Any binder for the HTH lysR-type domain-containing protein of Limosilactobacillus reuteri faces a surface that mixes oily and charged side chains. Covering oily groups is favorable, but pulling polar groups out of water is costly unless they find new partners.

Target sequence: MKEVTKMNLSQLKYFTEVVKTMNMTKAATKLHVAQPSISRSIRELENELGVSLFIRQGKKLILTAQGNYFLR

Starting minibinder: SDDDEIYVDVDFDDDGKGTFEYKFEIKRNGKVYRASATIEIDEDGNGVSVTLVAEYEDEDEDESEKEEIKTVITIELAAAYEAALAVIERRRRQ

A model of the two together, with the target as the first chain:
Amino acid sequence: MKEVTKMNLSQLKYFTEVVKTMNMTKAATKLHVAQPSISRSIRELENELGVSLFIRQGKKLILTAQGNYFLR
Amino acid sequence: SDDDEIYVDVDFDDDGKGTFEYKFEIKRNGKVYRASATIEIDEDGNGVSVTLVAEYEDEDEDESEKEEIKTVITIELAAAYEAALAVIERRRRQ
């Protein structure tokens, strides 16, 4: 079975920076955009994929598959 | 494995558009998931399209497993995108 997902550059760019910082405010500062713009872009990406990519645990931002990420 | 490195090869056409493809496998619960991403970008960083194709061996996978696999695939795509961006920026400096 194949699944095809299309996304735009902003979605990928914003997601990449959030993963690098694990902090939406820091990513927004680095990208010189408003934090709500990043949050909206992440939600749009999650809707396109049909999954949640992040969760908040207290004040921390965590990837939903952190334990399954290739990091051992 | 221990030290998997991301390799990207960016091809530029006569109009200066760059394209790269990144392929990887994920092994989970005795299953193999294959994914590839194609990213297109022009010299100005405009007109980018991103197509992600994921292959599953089994049609009966539950939604929880699909969510985890999609998340891992998206993280790998972010890493590959960053590597490709570095290649593109080096070419622009030439």

All structures and binding effects here are computed, and none has been measured in a laboratory. Every substitution is in the binder, and each design is compared with the working design, the best so far. The start has no reliably predicted binding arrangement.

Problem: What do V50I, in the third strand, and K70V, in the helix, do together?

Solution: The design scores below the start. One substitution adds bulk and the other removes a charge, but neither model settles on the target, so contacts offer no explanation.

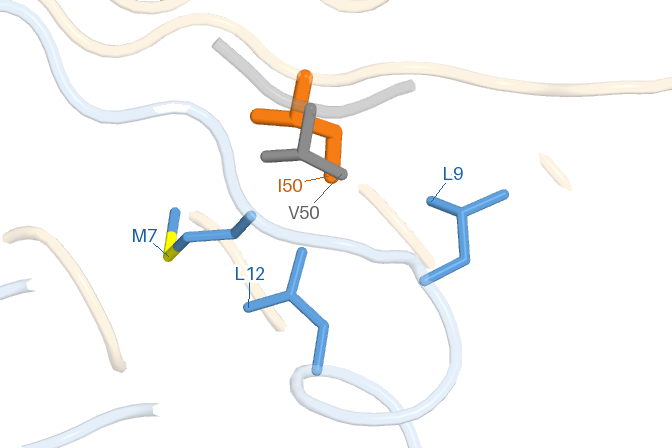
V50I with target M7, L9 and L12; close-ups show the old side chain in gray, the new in orange and target residues in blue. In every panel, a dashed line is a polar contact in that particular model; only those that persist from model to model count as bonds in the text.

Problem: How does D3S, in the N-terminal loop, fare?

Solution: It is predicted to be harmful. An acid becomes a small neutral residue, and the placement remains too uncertain to interpret.

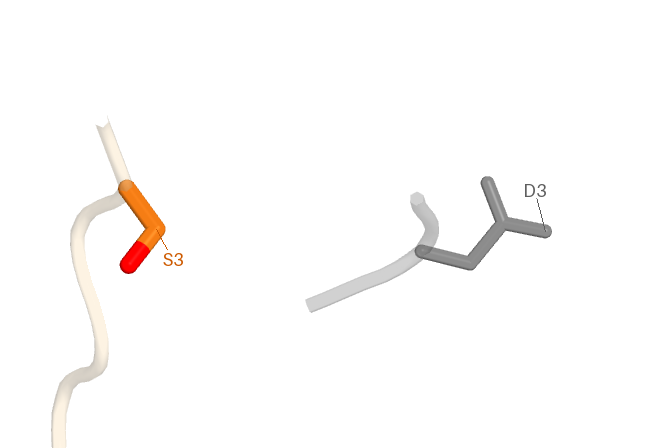
D3S, with the old binder laid onto the new pose and no target residue close enough to draw.

Problem: What follows from reversing a helix charge with K66E?

Solution: The reversal is expected to reduce affinity. There is still no dependable interface to show why.

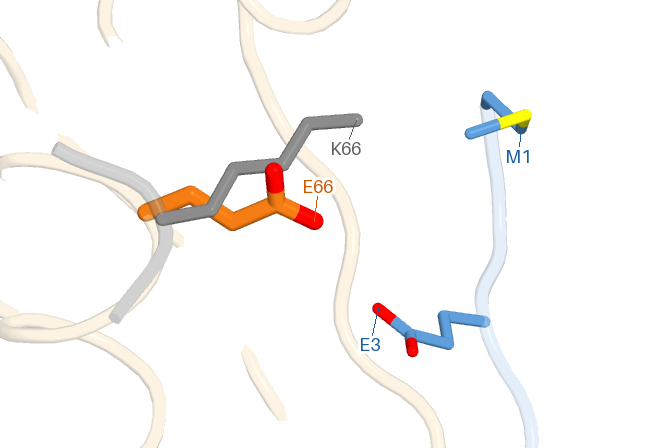
K66E with target M1 and E3.

Problem: What about D2E in the loop with E68D in the helix?

Solution: The pair scores below the start. Both keep their charge while changing length, and the binding arrangement stays unresolved. The start remains the working design.

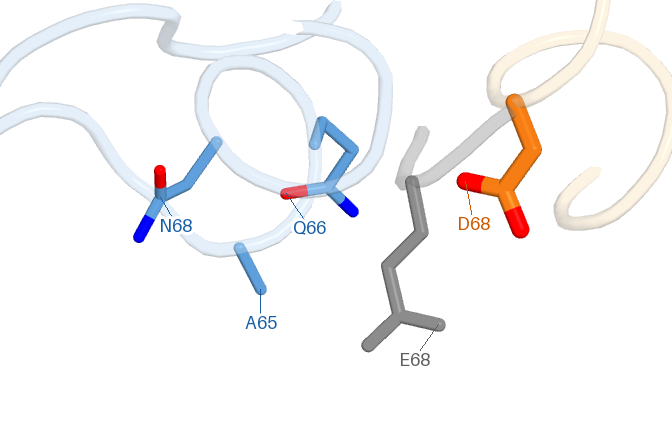
E68D with target A65, Q66 and N68.

Problem: What does T74M do in the helix?

Solution: It is expected to enhance affinity greatly. A well-defined complex appears, with M74 lying against target M7, F15, L49 and L53. Long, flexible methionine probably fills an oily hollow that short, polar threonine cannot. This becomes the working design.

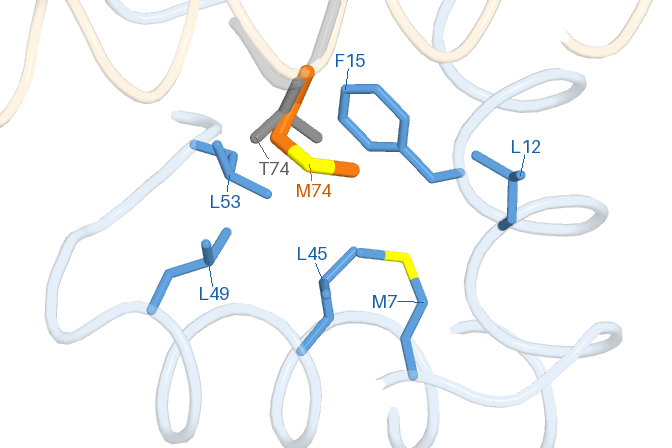
T74M with target M7, L12, F15, L45, L49 and L53.

Problem: How do the helix substitutions K66V and Y81R fare together?

Solution: They are predicted to be very harmful, and the complex loses its definition. Binder K66 only grazes target M1, whereas Y81 covers target L9, L12, K13 and T16. Replacing that ring with a positive charge is the likelier cause, though the pairing prevents a firm verdict.

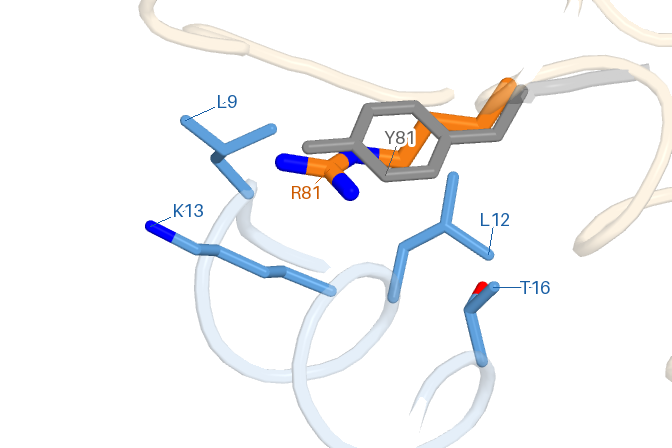
Y81R, laid onto the earlier design's pose, with target L9, L12, K13 and T16.

Problem: What is the effect of E55Y in the third strand?

Solution: It is predicted to be harmless, with no gain either. Glutamate forms a salt bridge with target K2, while tyrosine simply rests against it. The charge pair appears dispensable, and the working design keeps E55.

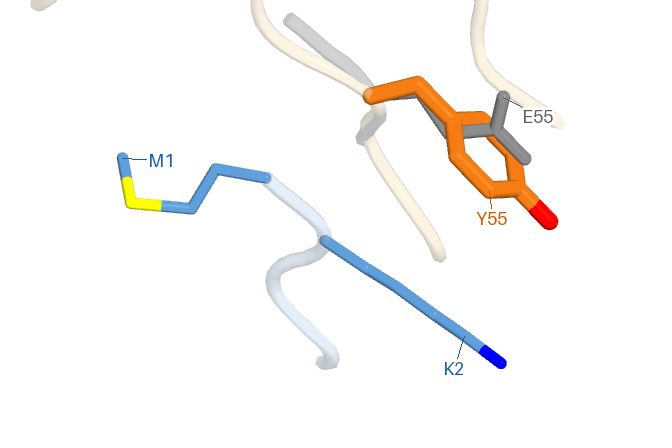
E55Y with target M1 and K2.

Problem: What happens with V50I and L52F in that strand?

Solution: The design scores far below the working design. Both positions keep their backbone hydrogen bonds, to target M7 and T5 respectively. F52 adds packing against target T5, M7 and L49, while binder Y56 loses its packing on target M1. The extra bulk may disturb the paired strands, but neither substitution can be blamed alone.

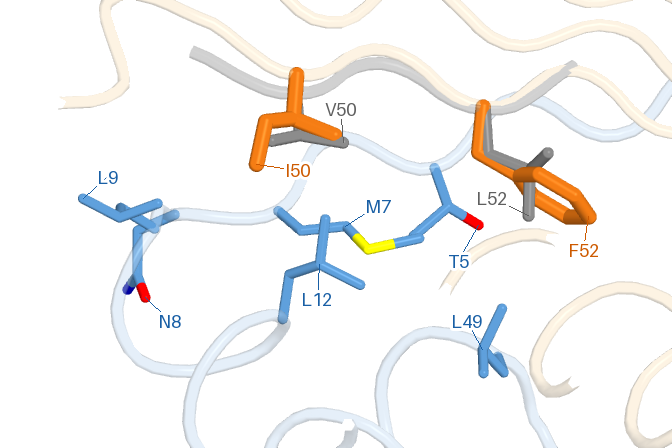
V50I and L52F with target T5, M7, N8, L9, L12 and L49.

Problem: What comes of V48G in a loop with L77A in the helix?

Solution: Together they are expected to enhance affinity. V48 has no lasting target contact, but G48 makes a backbone hydrogen bond with target L9. A77 still touches target L12 and gives up leucine's contact with target M7. Binder V53 and Y56 also lose packing on target V4 and M1. Glycine's flexibility may let the strand pairing extend, and alanine may ease crowding, although their contributions cannot be separated. Both join the working design.

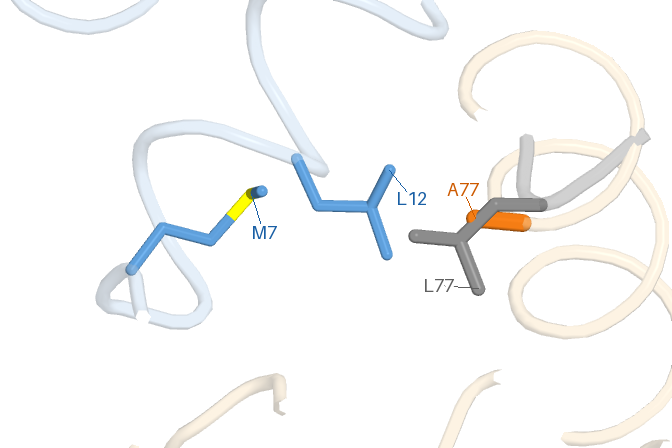
L77A with target M7 and L12.

Problem: How does A78G fare in the helix?

Solution: It scores level with the working design and is not kept. Alanine sits against target F15 and T16, whereas glycine only brushes target L12 and T16. Binder Y81 loses target T16, but binder I75 reaches target F15, perhaps compensating.

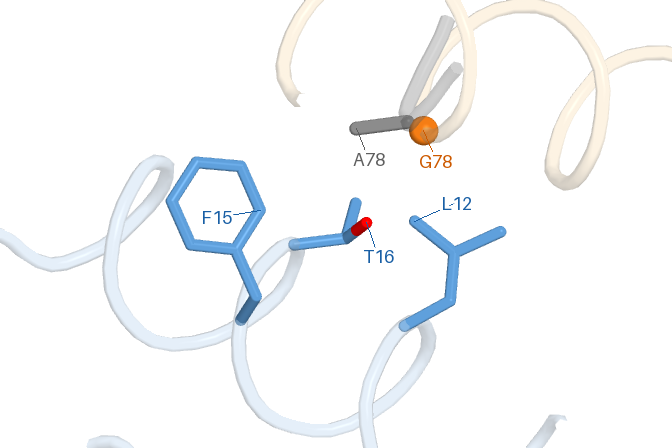
A78G with target L12, F15 and T16.

Problem: What do T71Q and A78H do in the helix?

Solution: A large reduction in affinity is expected, and no reliable complex remains. T71 fits against target L53, L63 and A65 and hydrogen-bonds to target T64, while A78 meets target F15 and T16. Either larger polar replacement could crowd this face.

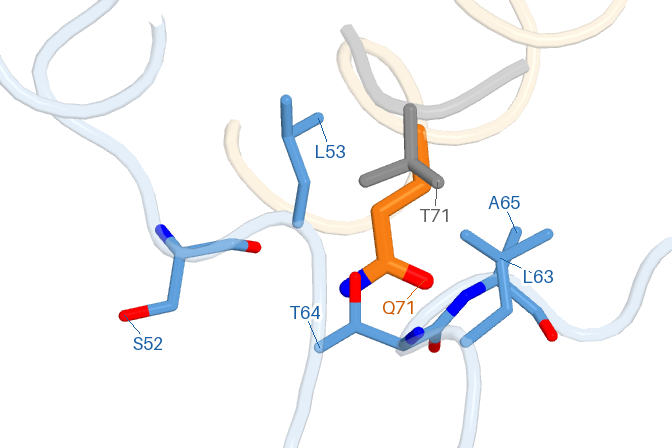
T71Q, laid onto the earlier design's pose, with target S52, L53, L63, T64 and A65.

Problem: How do the helix substitutions E67Q and E76F fare?

Solution: The pair is predicted to be harmful. Q67 still touches target V51 but loses glutamate's packing and backbone hydrogen bond at target S52. Position 76, previously without a steady partner, now meets target Y69. The binder's N-terminal stretch gains contacts with target N68 and F70, while binder A77 leaves target L12. The additions apparently fail to offset the losses.

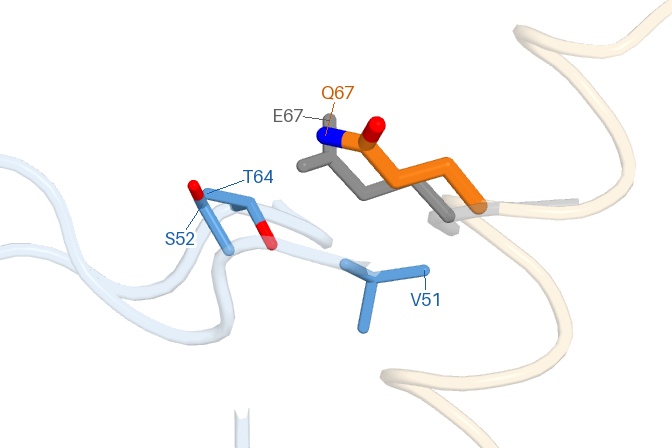
E67Q with target V51, S52 and T64.

Problem: What follows from S49N in the third strand with E82R in the helix?

Solution: Predicted affinity is essentially unchanged, and neither is kept. Position 49 only skims the target with either residue. R82 retains contact with target T16 but loses the salt bridge to target K20, suggesting that this bridge is not essential.

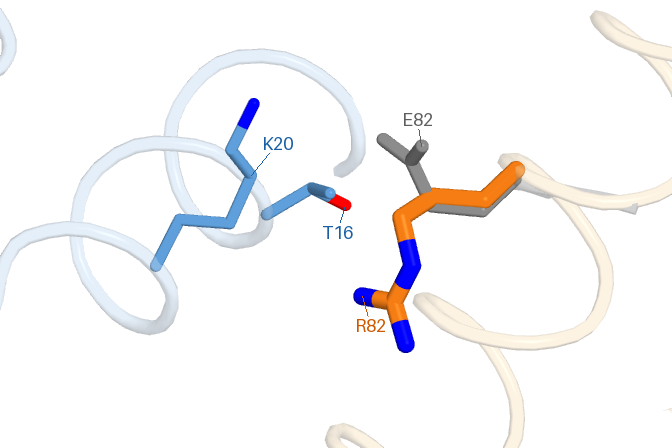
E82R with target T16 and K20.

Problem: What does T71V do in the helix?

Solution: It is predicted to be harmless, though no improvement, so T71 stays. Valine keeps target L53 and A65 but loses target L63 and the hydrogen bond to target T64. Binder E67 also loses its hydrogen bond, while binder V72 gains target Y69. Valine resembles threonine in shape, so fit may matter more here than the hydroxyl.

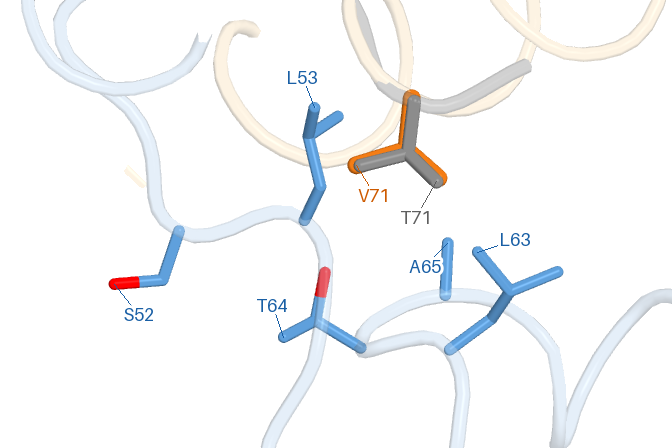
T71V with target S52, L53, L63, T64 and A65.

Problem: What about G47N in a loop with L52E in the third strand?

Solution: This design scores far below the working design, and its placement becomes uncertain. G47 only grazes target L9, while L52 pairs with the backbone of target T5 and leans on target M7. A charge beside that methionine is plausibly costly, but losing glycine could also strain the loop.

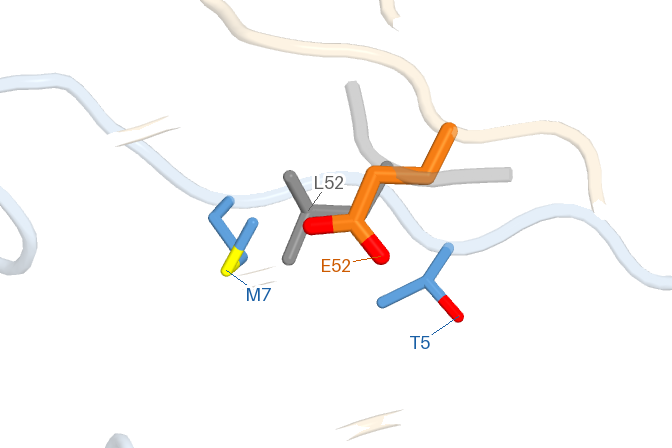
L52E with target T5 and M7.

Problem: How does F12K fare in a binder loop?

Solution: It is expected to reduce affinity. Neither residue steadily touches the target. Binder I6 and V72 gain target Y69, and binder A77 loses target L12. The effect may be indirect, through the binder's own fold.

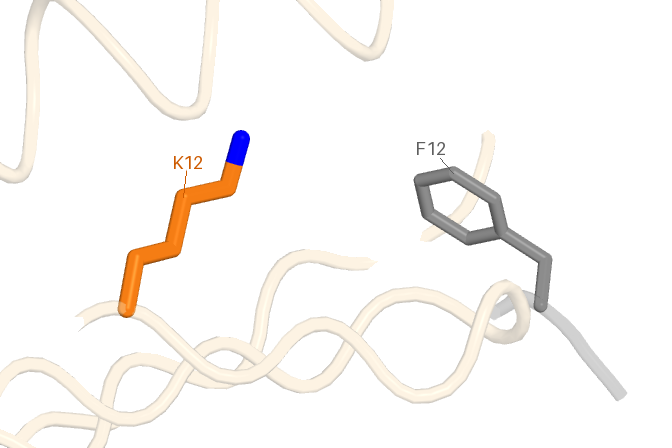
F12K, with the old binder laid onto the new pose and no target residue close enough to draw.

Problem: What is the effect of Y81F in the helix?

Solution: Removing the hydroxyl is predicted to be harmful. Both rings cover target L9, L12, K13 and T16. Elsewhere, binder A77 loses target L12 and binder V72 gains target Y69. The contacts do not clearly explain the preference for tyrosine.

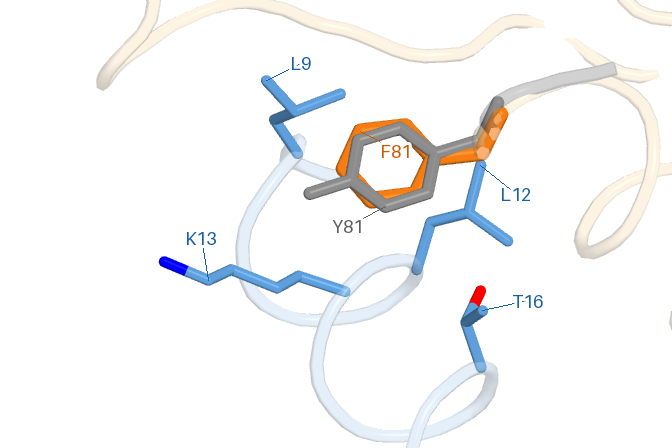
Y81F with target L9, L12, K13 and T16.

The best design overall carries V48G, T74M and L77A, and scores far above the start.

Final sequence: SDDDEIYVDVDFDDDGKGTFEYKFEIKRNGKVYRASATIEIDEDGNGGSVTLVAEYEDEDEDESEKEEIKTVIMIEAAAAYEAALAVIERRRRQ

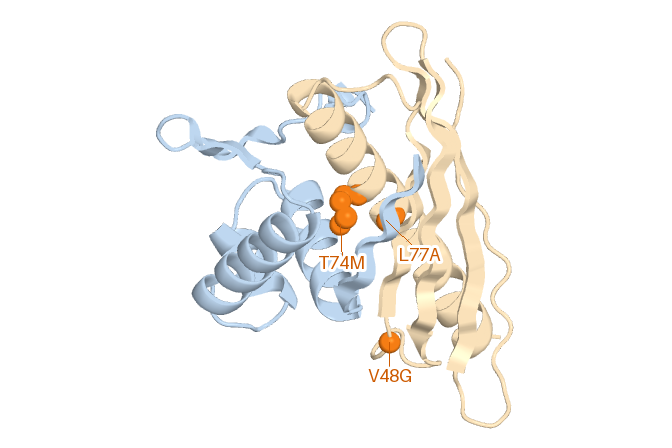
The final complex, with the target pale blue, the binder pale orange and side chains that differ from the start as orange spheres.

The predictions favor a binder that pairs a strand with the target's N-terminal segment and lays a helix over the neighboring oily surface. Binder G48, V50, L52, A54 and Y56 supply backbone hydrogen bonds along target M1 to L9. The helix needs a flexible hydrophobic residue at 74, where methionine meets target M7, F15, L45, L49 and L53, and it prefers tyrosine at 81. Compact residues suit binder positions 71 and 78, and glycine at 48 is favored together with alanine at 77.

The salt bridges from binder E55 and E82 appear negotiable, while binder F12 and E67 are safer left alone. The models argue against extra bulk at binder positions 50 and 52, charge at 52 or 81, and large polar residues at 71 and 78, although each of these three warnings rests on paired substitutions.